User: The target is a Stage 0 sporulation protein A homolog from a Lachnospiraceae bacterium. Its surface mixes greasy side chains with charged ones, so how can an 82-residue minibinder cover the first kind without stranding the second away from water?

Target: MRHVLIADDMPTILEQAREIIGDRYRVTAATSGEEILATAQNGDPDVILLDMYLDQTDTTEVLKELKSNDATKTIPVIMTASDASVMEISRYYKAGACDFMKKPFVENILFRRIEVACALKEAGLYDLI

Starting binder: MKSFYKNFSAEEIDNILDELIKSGASPKDIIEVLKYRRRFVKNDVKYRETKDPKERKRIKERDKKAVKKFKKHLEEFLKRKQ

Structure prediction before any mutation:
Amino acid sequence: MRHVLIADDMPTILEQAREIIGDRYRVTAATSGEEILATAQNGDPDVILLDMYLDQTDTTEVLKELKSNDATKTIPVIMTASDASVMEISRYYKAGACDFMKKPFVENILFRRIEVACALKEAGLYDLI
Amino acid sequence: MKSFYKNFSAEEIDNILDELIKSGASPKDIIEVLKYRRRFVKNDVKYRETKDPKERKRIKERDKKAVKKFKKHLEEFLKRKQ
């Protein structure tokens, strides 16, 4: 069973994600930069959904740290937010994010974006996304 | 977010991705659209950051070519769905 790490501190978003994908994916949550890094390294998730505006967290730096660590650099990261400027999206692509997805989640879109991210990992196409 | 090029914005690409996903597009087709999304985002940012009118014109022309290629790939995808 594939593993999704959701880094989001909004209880409603976490509940929504578990309800949508919890039947097919093992879902773990993280709410701080420290927790994200520890969970990613120890749990080896297949995909990370990383909220752009996680409270008290420099998520750009978290993403850079994930991509600089051999244990976690191959984990695809999808950035999530209610809204984002093209400048913000570009910054996260440069830092190593493979995709961006709006919140709140739409069921079939969430499934497909996770499926695509997993396929990128399996194909070794990390540099493309 | 509003389009700066009036052909495709990041928002318009997201809408196309959503429609492709709803129509059952393969992971490979979705990956190709994501590659174009990254290209369009990169071009948009570069255009906004560039002050030289000649270089701004070059960026617009590169973007026009990418848009044409994307439209061809999208038409080919829709053909396969039939």

Expert: It has to match shape and charge together. All structures and binding changes discussed here are computed, and none is confirmed by measurement. Each candidate carries mutations in the binder and is compared with the parent sequence, the best design so far. The starting binder has no reliable placement on the target, so its contacts are unknown.

User: Does the candidate with V41I and D44E, both in helix 2, outperform the parent sequence?

Expert: No, they are predicted to perform about alike. Each mutation adds one carbon and keeps the side chain's character, and the placement stays uncertain. Neither is kept.

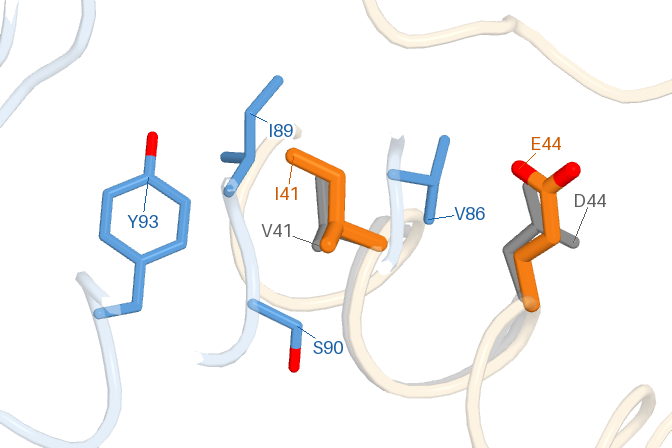
V41I and D44E with target Val86, Ile89, Ser90 and Tyr93, showing old side chains in gray, new ones in orange and target residues in blue. Each close-up shows one of several predicted models, with close polar atoms joined by dashes; the discussion ignores those that don't recur across predictions.

User: Does V45Y, further along helix 2, enhance binding?

Expert: No, predicted binding is essentially unaltered. The large aromatic ring brings no defined interface, and valine stays.

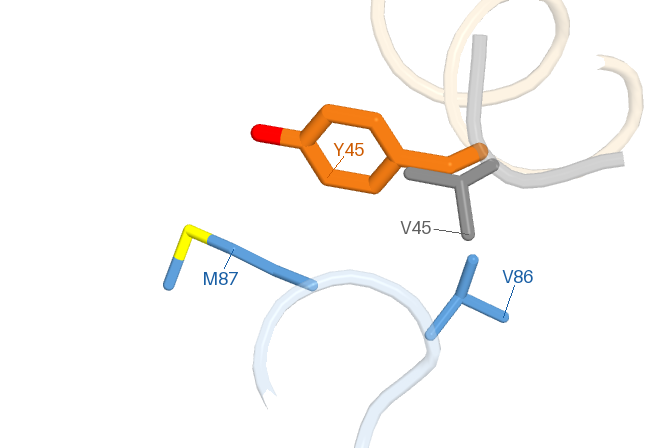
V45Y with target Val86 and Met87, the old binder laid onto the new pose.

User: Evaluate the effect on affinity of M1R in the opening loop, E11D in helix 1 and L34A in helix 2.

Expert: Predicted affinity decreases, so all three are dropped. Alanine offers less nonpolar surface than leucine, but no dependable contacts point to a culprit.

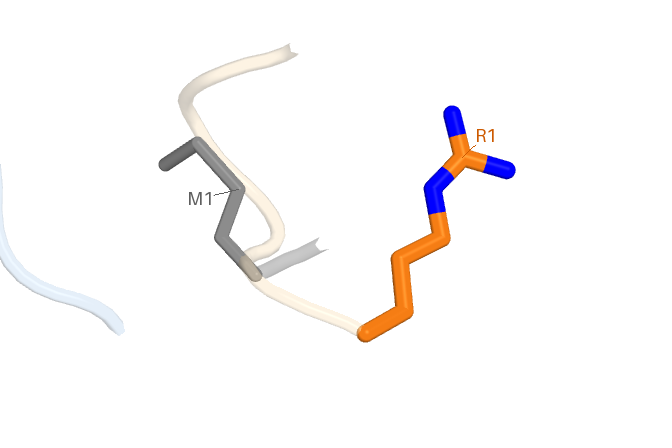
M1R, the old binder laid onto the new pose, with no target residue close enough to draw.

User: Could K22Q in helix 1, with I31V and K35M in helix 2, weaken the interaction?

Expert: Unlikely; it is expected to stay similar. With two positive charges removed and an isoleucine trimmed, the binder still has no settled position. The parent sequence stands.

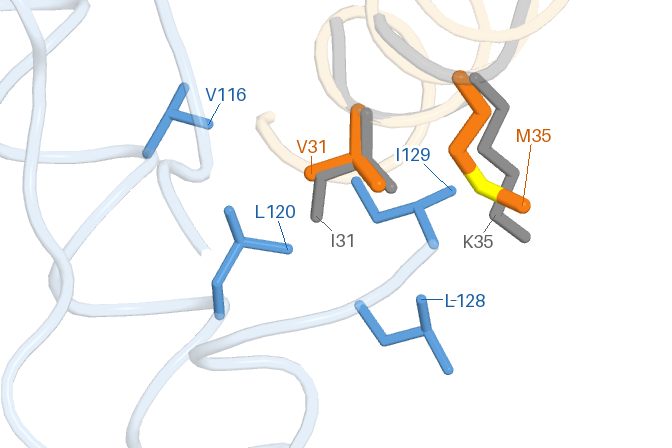
I31V and K35M with target Val116, Leu120, Leu128 and Ile129.

User: Would I regret ordering K22N together with R37M and R38F in helix 2?

Expert: Probably; predicted binding gets worse, and the candidate is set aside. It loses three positive charges, though the structure is too uncertain to say whether that is why.

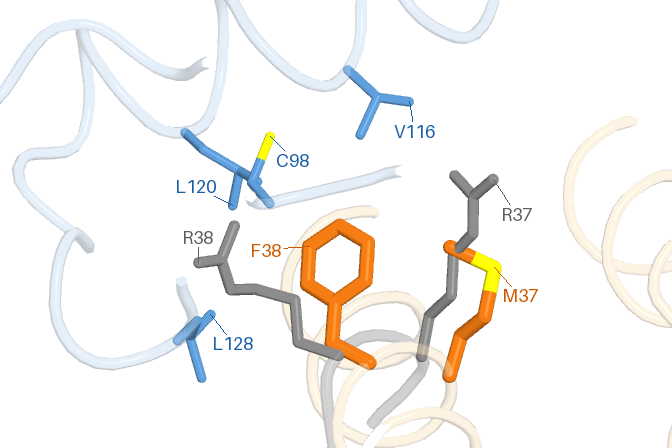
R38F and R37M with target Cys98, Val116, Leu120 and Leu128, the old binder laid onto the new pose.

User: Does D44W alone outperform the parent sequence?

Expert: No, the two are modelled as roughly equal. Trading a small acid for a bulky indole does not anchor the binder, so aspartate remains.

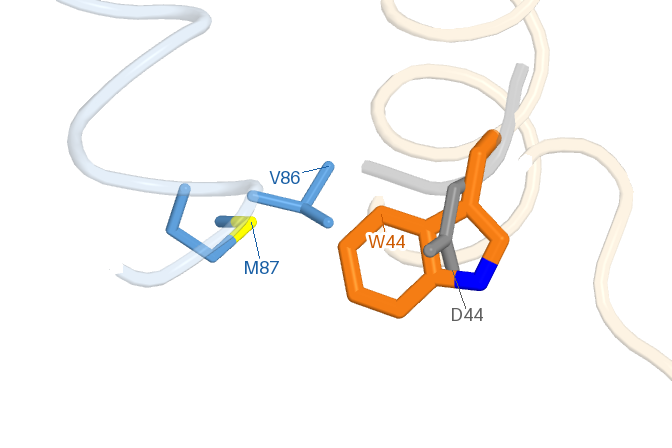
D44W with target Val86 and Met87.

User: Do I30A, D44N and E49S, all in helix 2, enhance binding?

Expert: No, computed binding is about the same. The candidate sheds two negative charges and some nonpolar bulk without finding a clear site, and is not kept.

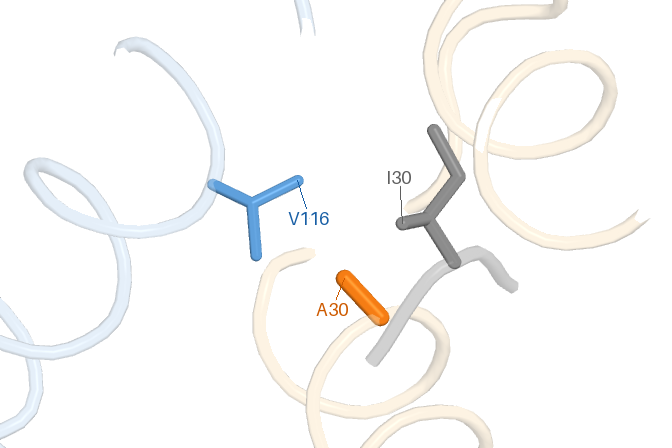
I30A with target Val116.

User: What do I21W in helix 1 and R38M in helix 2 do to affinity?

Expert: They have no discernible effect on predicted affinity. Both add nonpolar surface, which here seems insufficient to orient the binder. Neither carries forward.

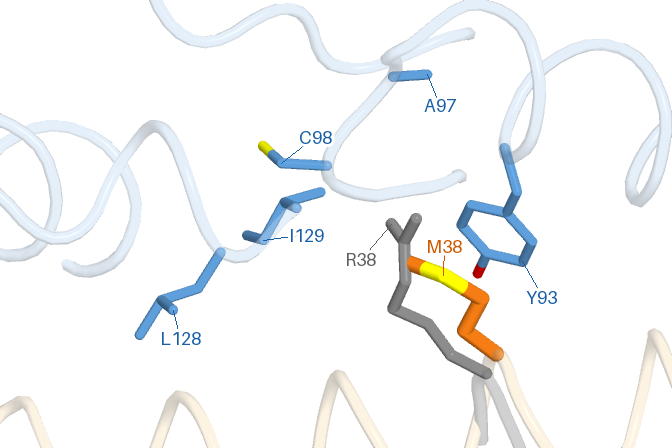
R38M with target Tyr93, Ala97, Cys98, Leu128 and Ile129.

User: Could L34E, putting a charge in place of a helix 2 leucine, weaken the interaction?

Expert: Unlikely; the prediction stays similar, and leucine is retained. A binder without a defined interface may have little to lose, so this is weak evidence that the position is unimportant.

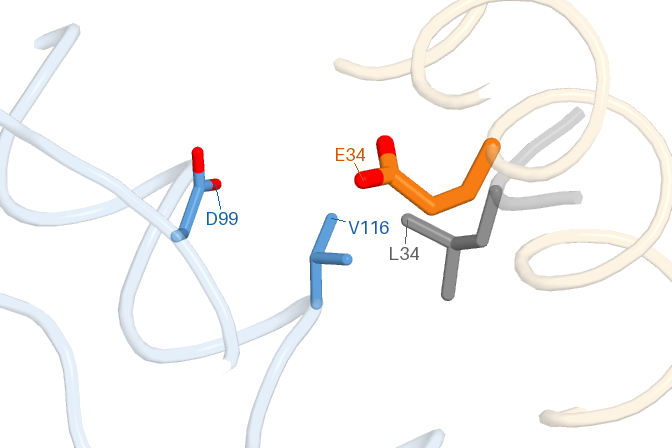
L34E with target Asp99 and Val116, the old binder laid onto the new pose.

User: Is the helix 1 pair E11D and D14S something I'd regret ordering?

Expert: Not really; expected binding hardly changes. Shortening one acid and removing another leaves the docking unresolved, and the starting binder remains the parent sequence.

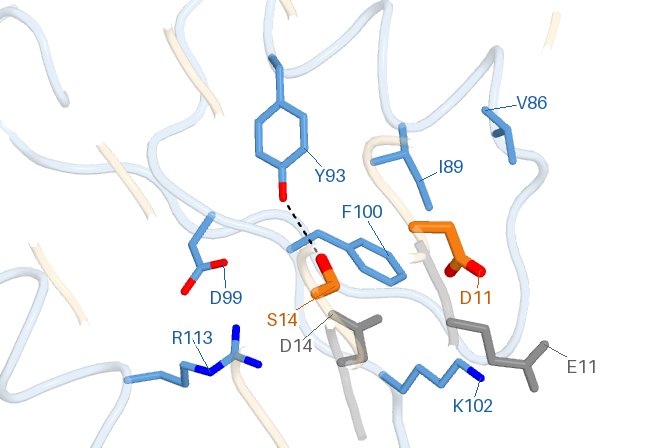
D14S and E11D with target residues including Tyr93, Asp99, Phe100, Lys102 and Arg113.

User: Does L17N in helix 1, with K35I and V45S in helix 2, beat the parent sequence?

Expert: No, it is predicted to underperform and is discarded. Asparagine suits a helix less well than leucine, which might contribute, but there are no trustworthy contacts to explain the loss.

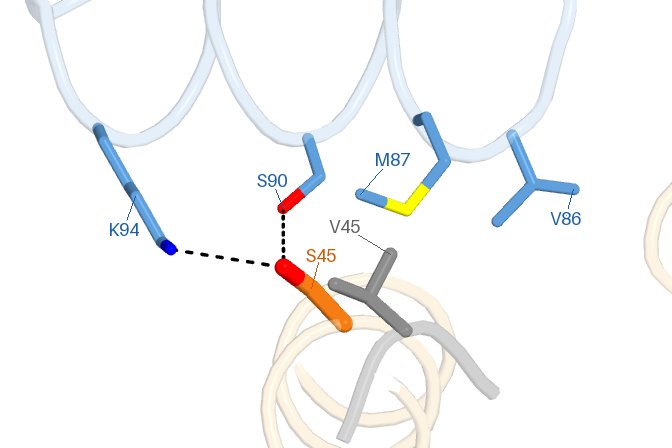
V45S with target Val86, Met87, Ser90 and Lys94.

User: Does K35L alone enhance binding? That helix 2 lysine has no known partner.

Expert: Yes, it enhances predicted binding, and this candidate becomes the parent sequence. The binder now takes a defined position, with its Leu35 resting against target Leu128. Leucine against leucine plausibly buries nonpolar surface without the cost of pulling a charge out of water. Methionine and isoleucine here brought no gain, so either leucine's shape matters or their accompanying mutations masked a benefit.

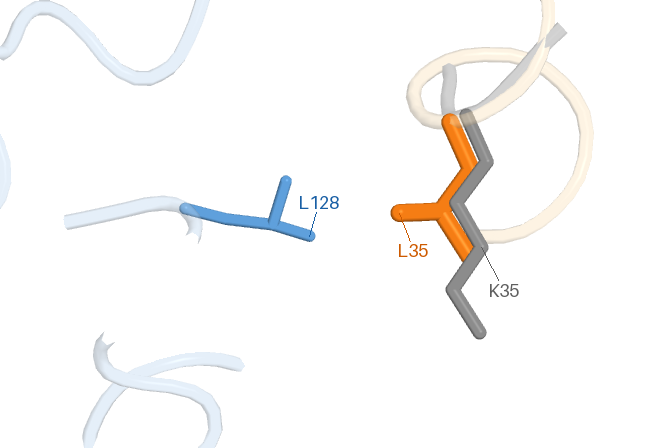
K35L with target Leu128.

User: Evaluate S26M, L34A and E49L. In the binder, loop residue Ser26 grazes target Arg112, Leu34 lies against target Asp99, and Glu49 just reaches target Met87.

Expert: Predicted affinity decreases, so none is kept. The binder shifts: its Met26 has no lasting contact, its Ala34 meets target Leu120, and its Leu49 meets target Val86 and Met87. Binder Asp14 gains salt bridges to target Arg112 and Arg113. However, binder Leu17 leaves target Arg113, and binder Asp18 loses both its contact with target Ile109 and its salt bridge to target Arg113. The new contacts probably fail to repay that disruption of helix 1.

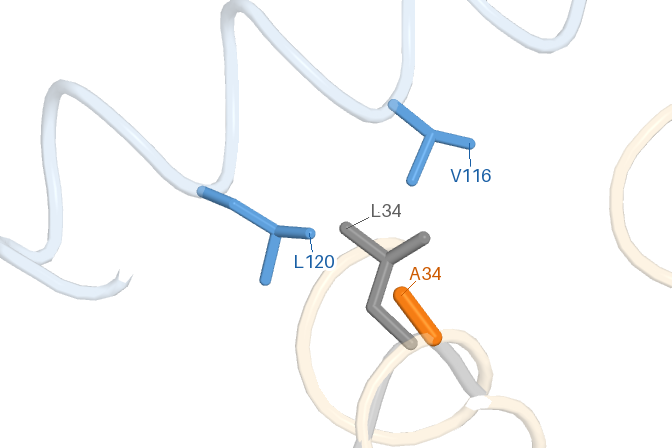
L34A with target Val116 and Leu120, the old binder laid onto the new pose.

User: Could I30H, I31H and R38K weaken the interaction? Binder Ile30 touches target Arg112 and Val116, and binder Ile31 touches target Val116 and Leu120. Binder Arg38 leans on target Tyr93 and Leu128 and hydrogen-bonds to the target backbone at Tyr93 and Ala97.

Expert: Yes, they are predicted to weaken it, and the parent sequence stays. The binder no longer docks reliably. Two polar imidazoles probably suit the patch around target Val116 poorly, although the three mutations are not tested separately.

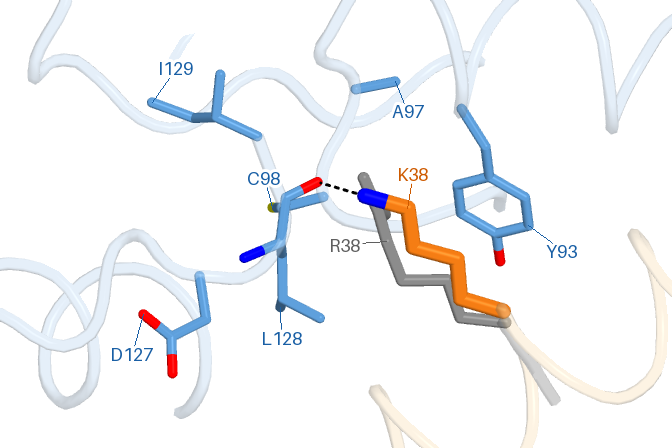
R38K with target Tyr93, Ala97, Cys98, Asp127, Leu128 and Ile129.

User: Would I regret ordering R38K with P27D instead? Binder Pro27, early in helix 2, only brushes target Arg112, Val116 and Ala119.

Expert: No, predicted binding improves, and both mutations join K35L in the parent sequence. Binder Asp27 forms a salt bridge with target Arg112. Binder Lys38 lies against target Tyr93 and Ile129 and hydrogen-bonds to the latter's backbone, while binder Leu35 also reaches that isoleucine. The new charge pair is an appealing explanation, and aspartate generally suits the start of a helix, but either mutation could contribute.

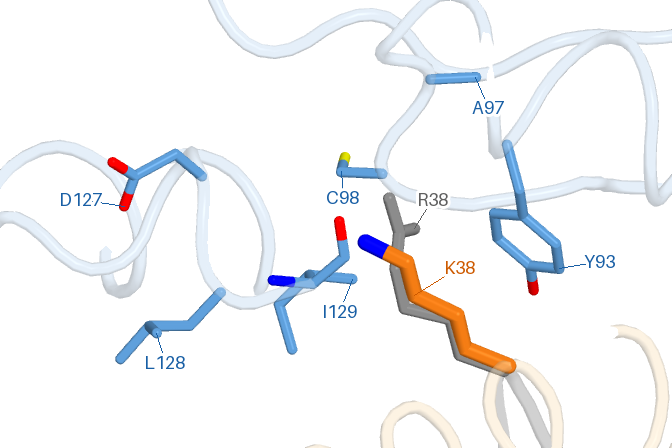
R38K with target residues including Tyr93, Leu128 and Ile129.

User: Does L34M with K38I outperform this parent sequence? Binder Leu34 contacts target Asp99, and binder Lys38 holds target Tyr93 and Ile129.

Expert: No, it underperforms in the prediction and is dropped. Binder Met34 touches target Asp99 and Val116, while binder Ile38 touches target Tyr93, Cys98 and Ile129. Elsewhere, binder Ile31 gains target Ala119 and binder Lys42 gains target Tyr93 and Lys94, but binder Leu35 loses target Ile129 and binder Asp44 loses target Val86. An isoleucine side chain cannot replace lysine's hydrogen bond, which may outweigh the added packing, though methionine could share the blame.

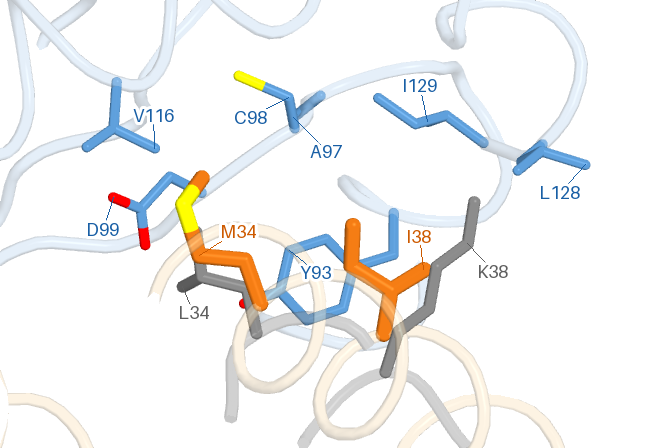
K38I and L34M with target residues including Tyr93, Cys98, Asp99, Val116 and Ile129.

User: Do D27I and K38W enhance binding? The binder's aspartate pairs with target Arg112, and its lysine bonds to the backbone of target Ile129.

Expert: No, they greatly reduce predicted binding, and neither is kept. The binder loses its defined placement. Removing the salt bridge while putting a rigid, bulky ring in place of a flexible amine probably disturbs two anchoring points at once.

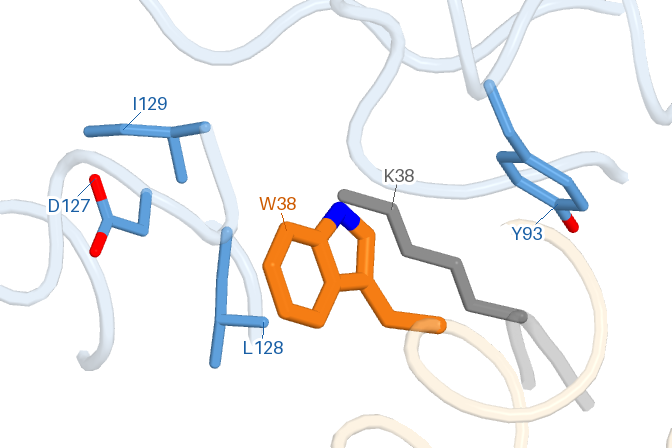
K38W with target Tyr93, Asp127, Leu128 and Ile129.

User: Evaluate D14E and K22R in helix 1 with K42L in helix 2. Binder Asp14 and Lys42 have no consistent target partners, and binder Lys22 skims target Asn108.

Expert: Predicted affinity increases, and all three enter the parent sequence. Binder Glu14 forms a salt bridge with target Arg113, perhaps thanks to its extra carbon of reach. Binder Leu42 settles against target Ser90 and Lys94, whose long carbon chain can offer nonpolar surface. Binder Lys38 gains hydrogen bonds to the target backbone at Asp127 and Leu128. Binder Arg22 makes no persistent contact, so the other two mutations look the likelier contributors, though neither is isolated.

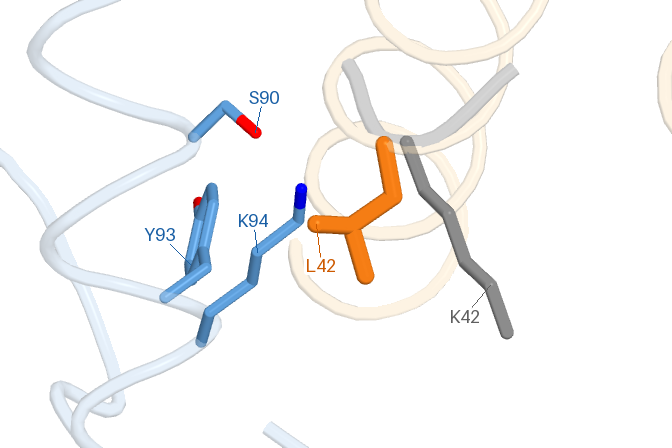
K42L with target Ser90, Tyr93 and Lys94.

User: Could I30D weaken the interaction? Binder Ile30 sits against target Arg112 and Val116.

Expert: Yes, it is predicted to weaken it severely, so isoleucine stays. No reliable binding position remains. An acid near an arginine might seem attractive, but aspartate gives up the nonpolar contact with target Val116 and probably buries a charge beside it. The earlier candidate containing I30A changed little, plausibly because it had no settled interface to disrupt.

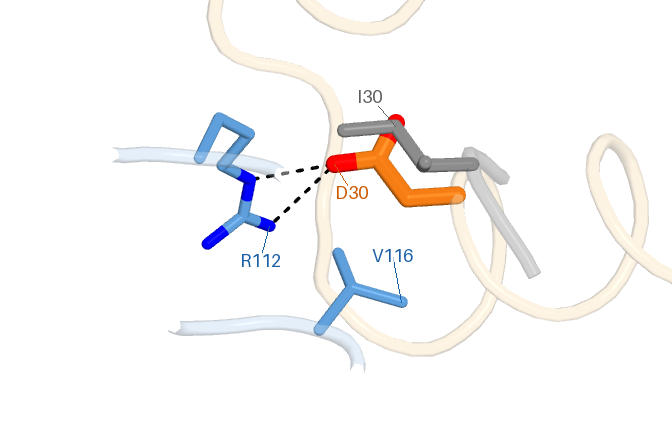
I30D with target Arg112 and Val116.

User: Which design is best overall?

Expert: The one carrying D14E, K22R, P27D, K35L, R38K and K42L. It is predicted to bind far better than the starting binder, with a confidently modelled interface.

Final binder: MKSFYKNFSAEEIENILDELIRSGASDKDIIEVLLYRKRFVLNDVKYRETKDPKERKRIKERDKKAVKKFKKHLEEFLKRKQ

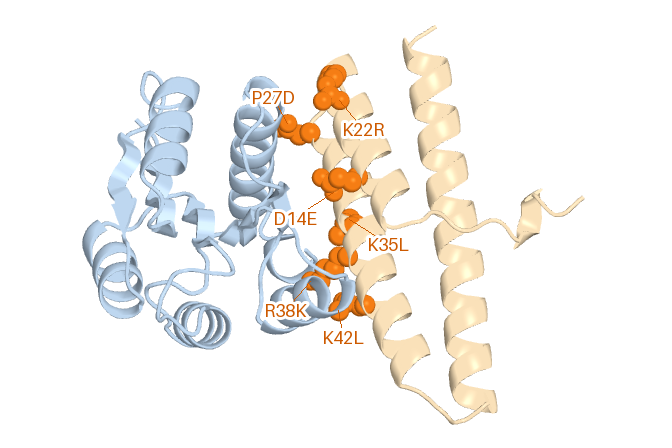
The whole final complex, with the target in pale blue, the binder in pale orange and side chains that differ from the start as orange spheres.

User: What does this target want from a binder?

Expert: The predictions favor a stripe of aliphatic side chains along helix 2. Binder Ile30 and Ile31 cover the patch at target Val116 and Leu120. Binder Leu35, the only gain traced to a single mutation, meets target Leu128 and Ile129. Binder Val41, Leu42 and Val45 follow the target helix from Val86 to Lys94.

They also favor acids around the target's arginines: binder Glu14 and Asp18 for target Arg113, and binder Asp27 for target Arg112, with binder Leu17 and Ile21 packing alongside. In the other direction, binder Arg37 pairs with target Asp99 and hydrogen-bonds to target Tyr93 and the backbone of target Phe100, despite lying near the like charge of target Arg113. At binder position 38, a flexible, positive hydrogen-bond donor such as lysine appears to suit the target's backbone.

The predictions discourage charged or polar replacements at binder positions 30 and 31, alanine at 34, and nonpolar replacements for binder Asp27 or Lys38. Only I30D is isolated among those warnings; the rest come from combined mutations. Overall, the favored binder keeps its nonpolar side chains on the nonpolar patches and puts charges where they can reach a partner.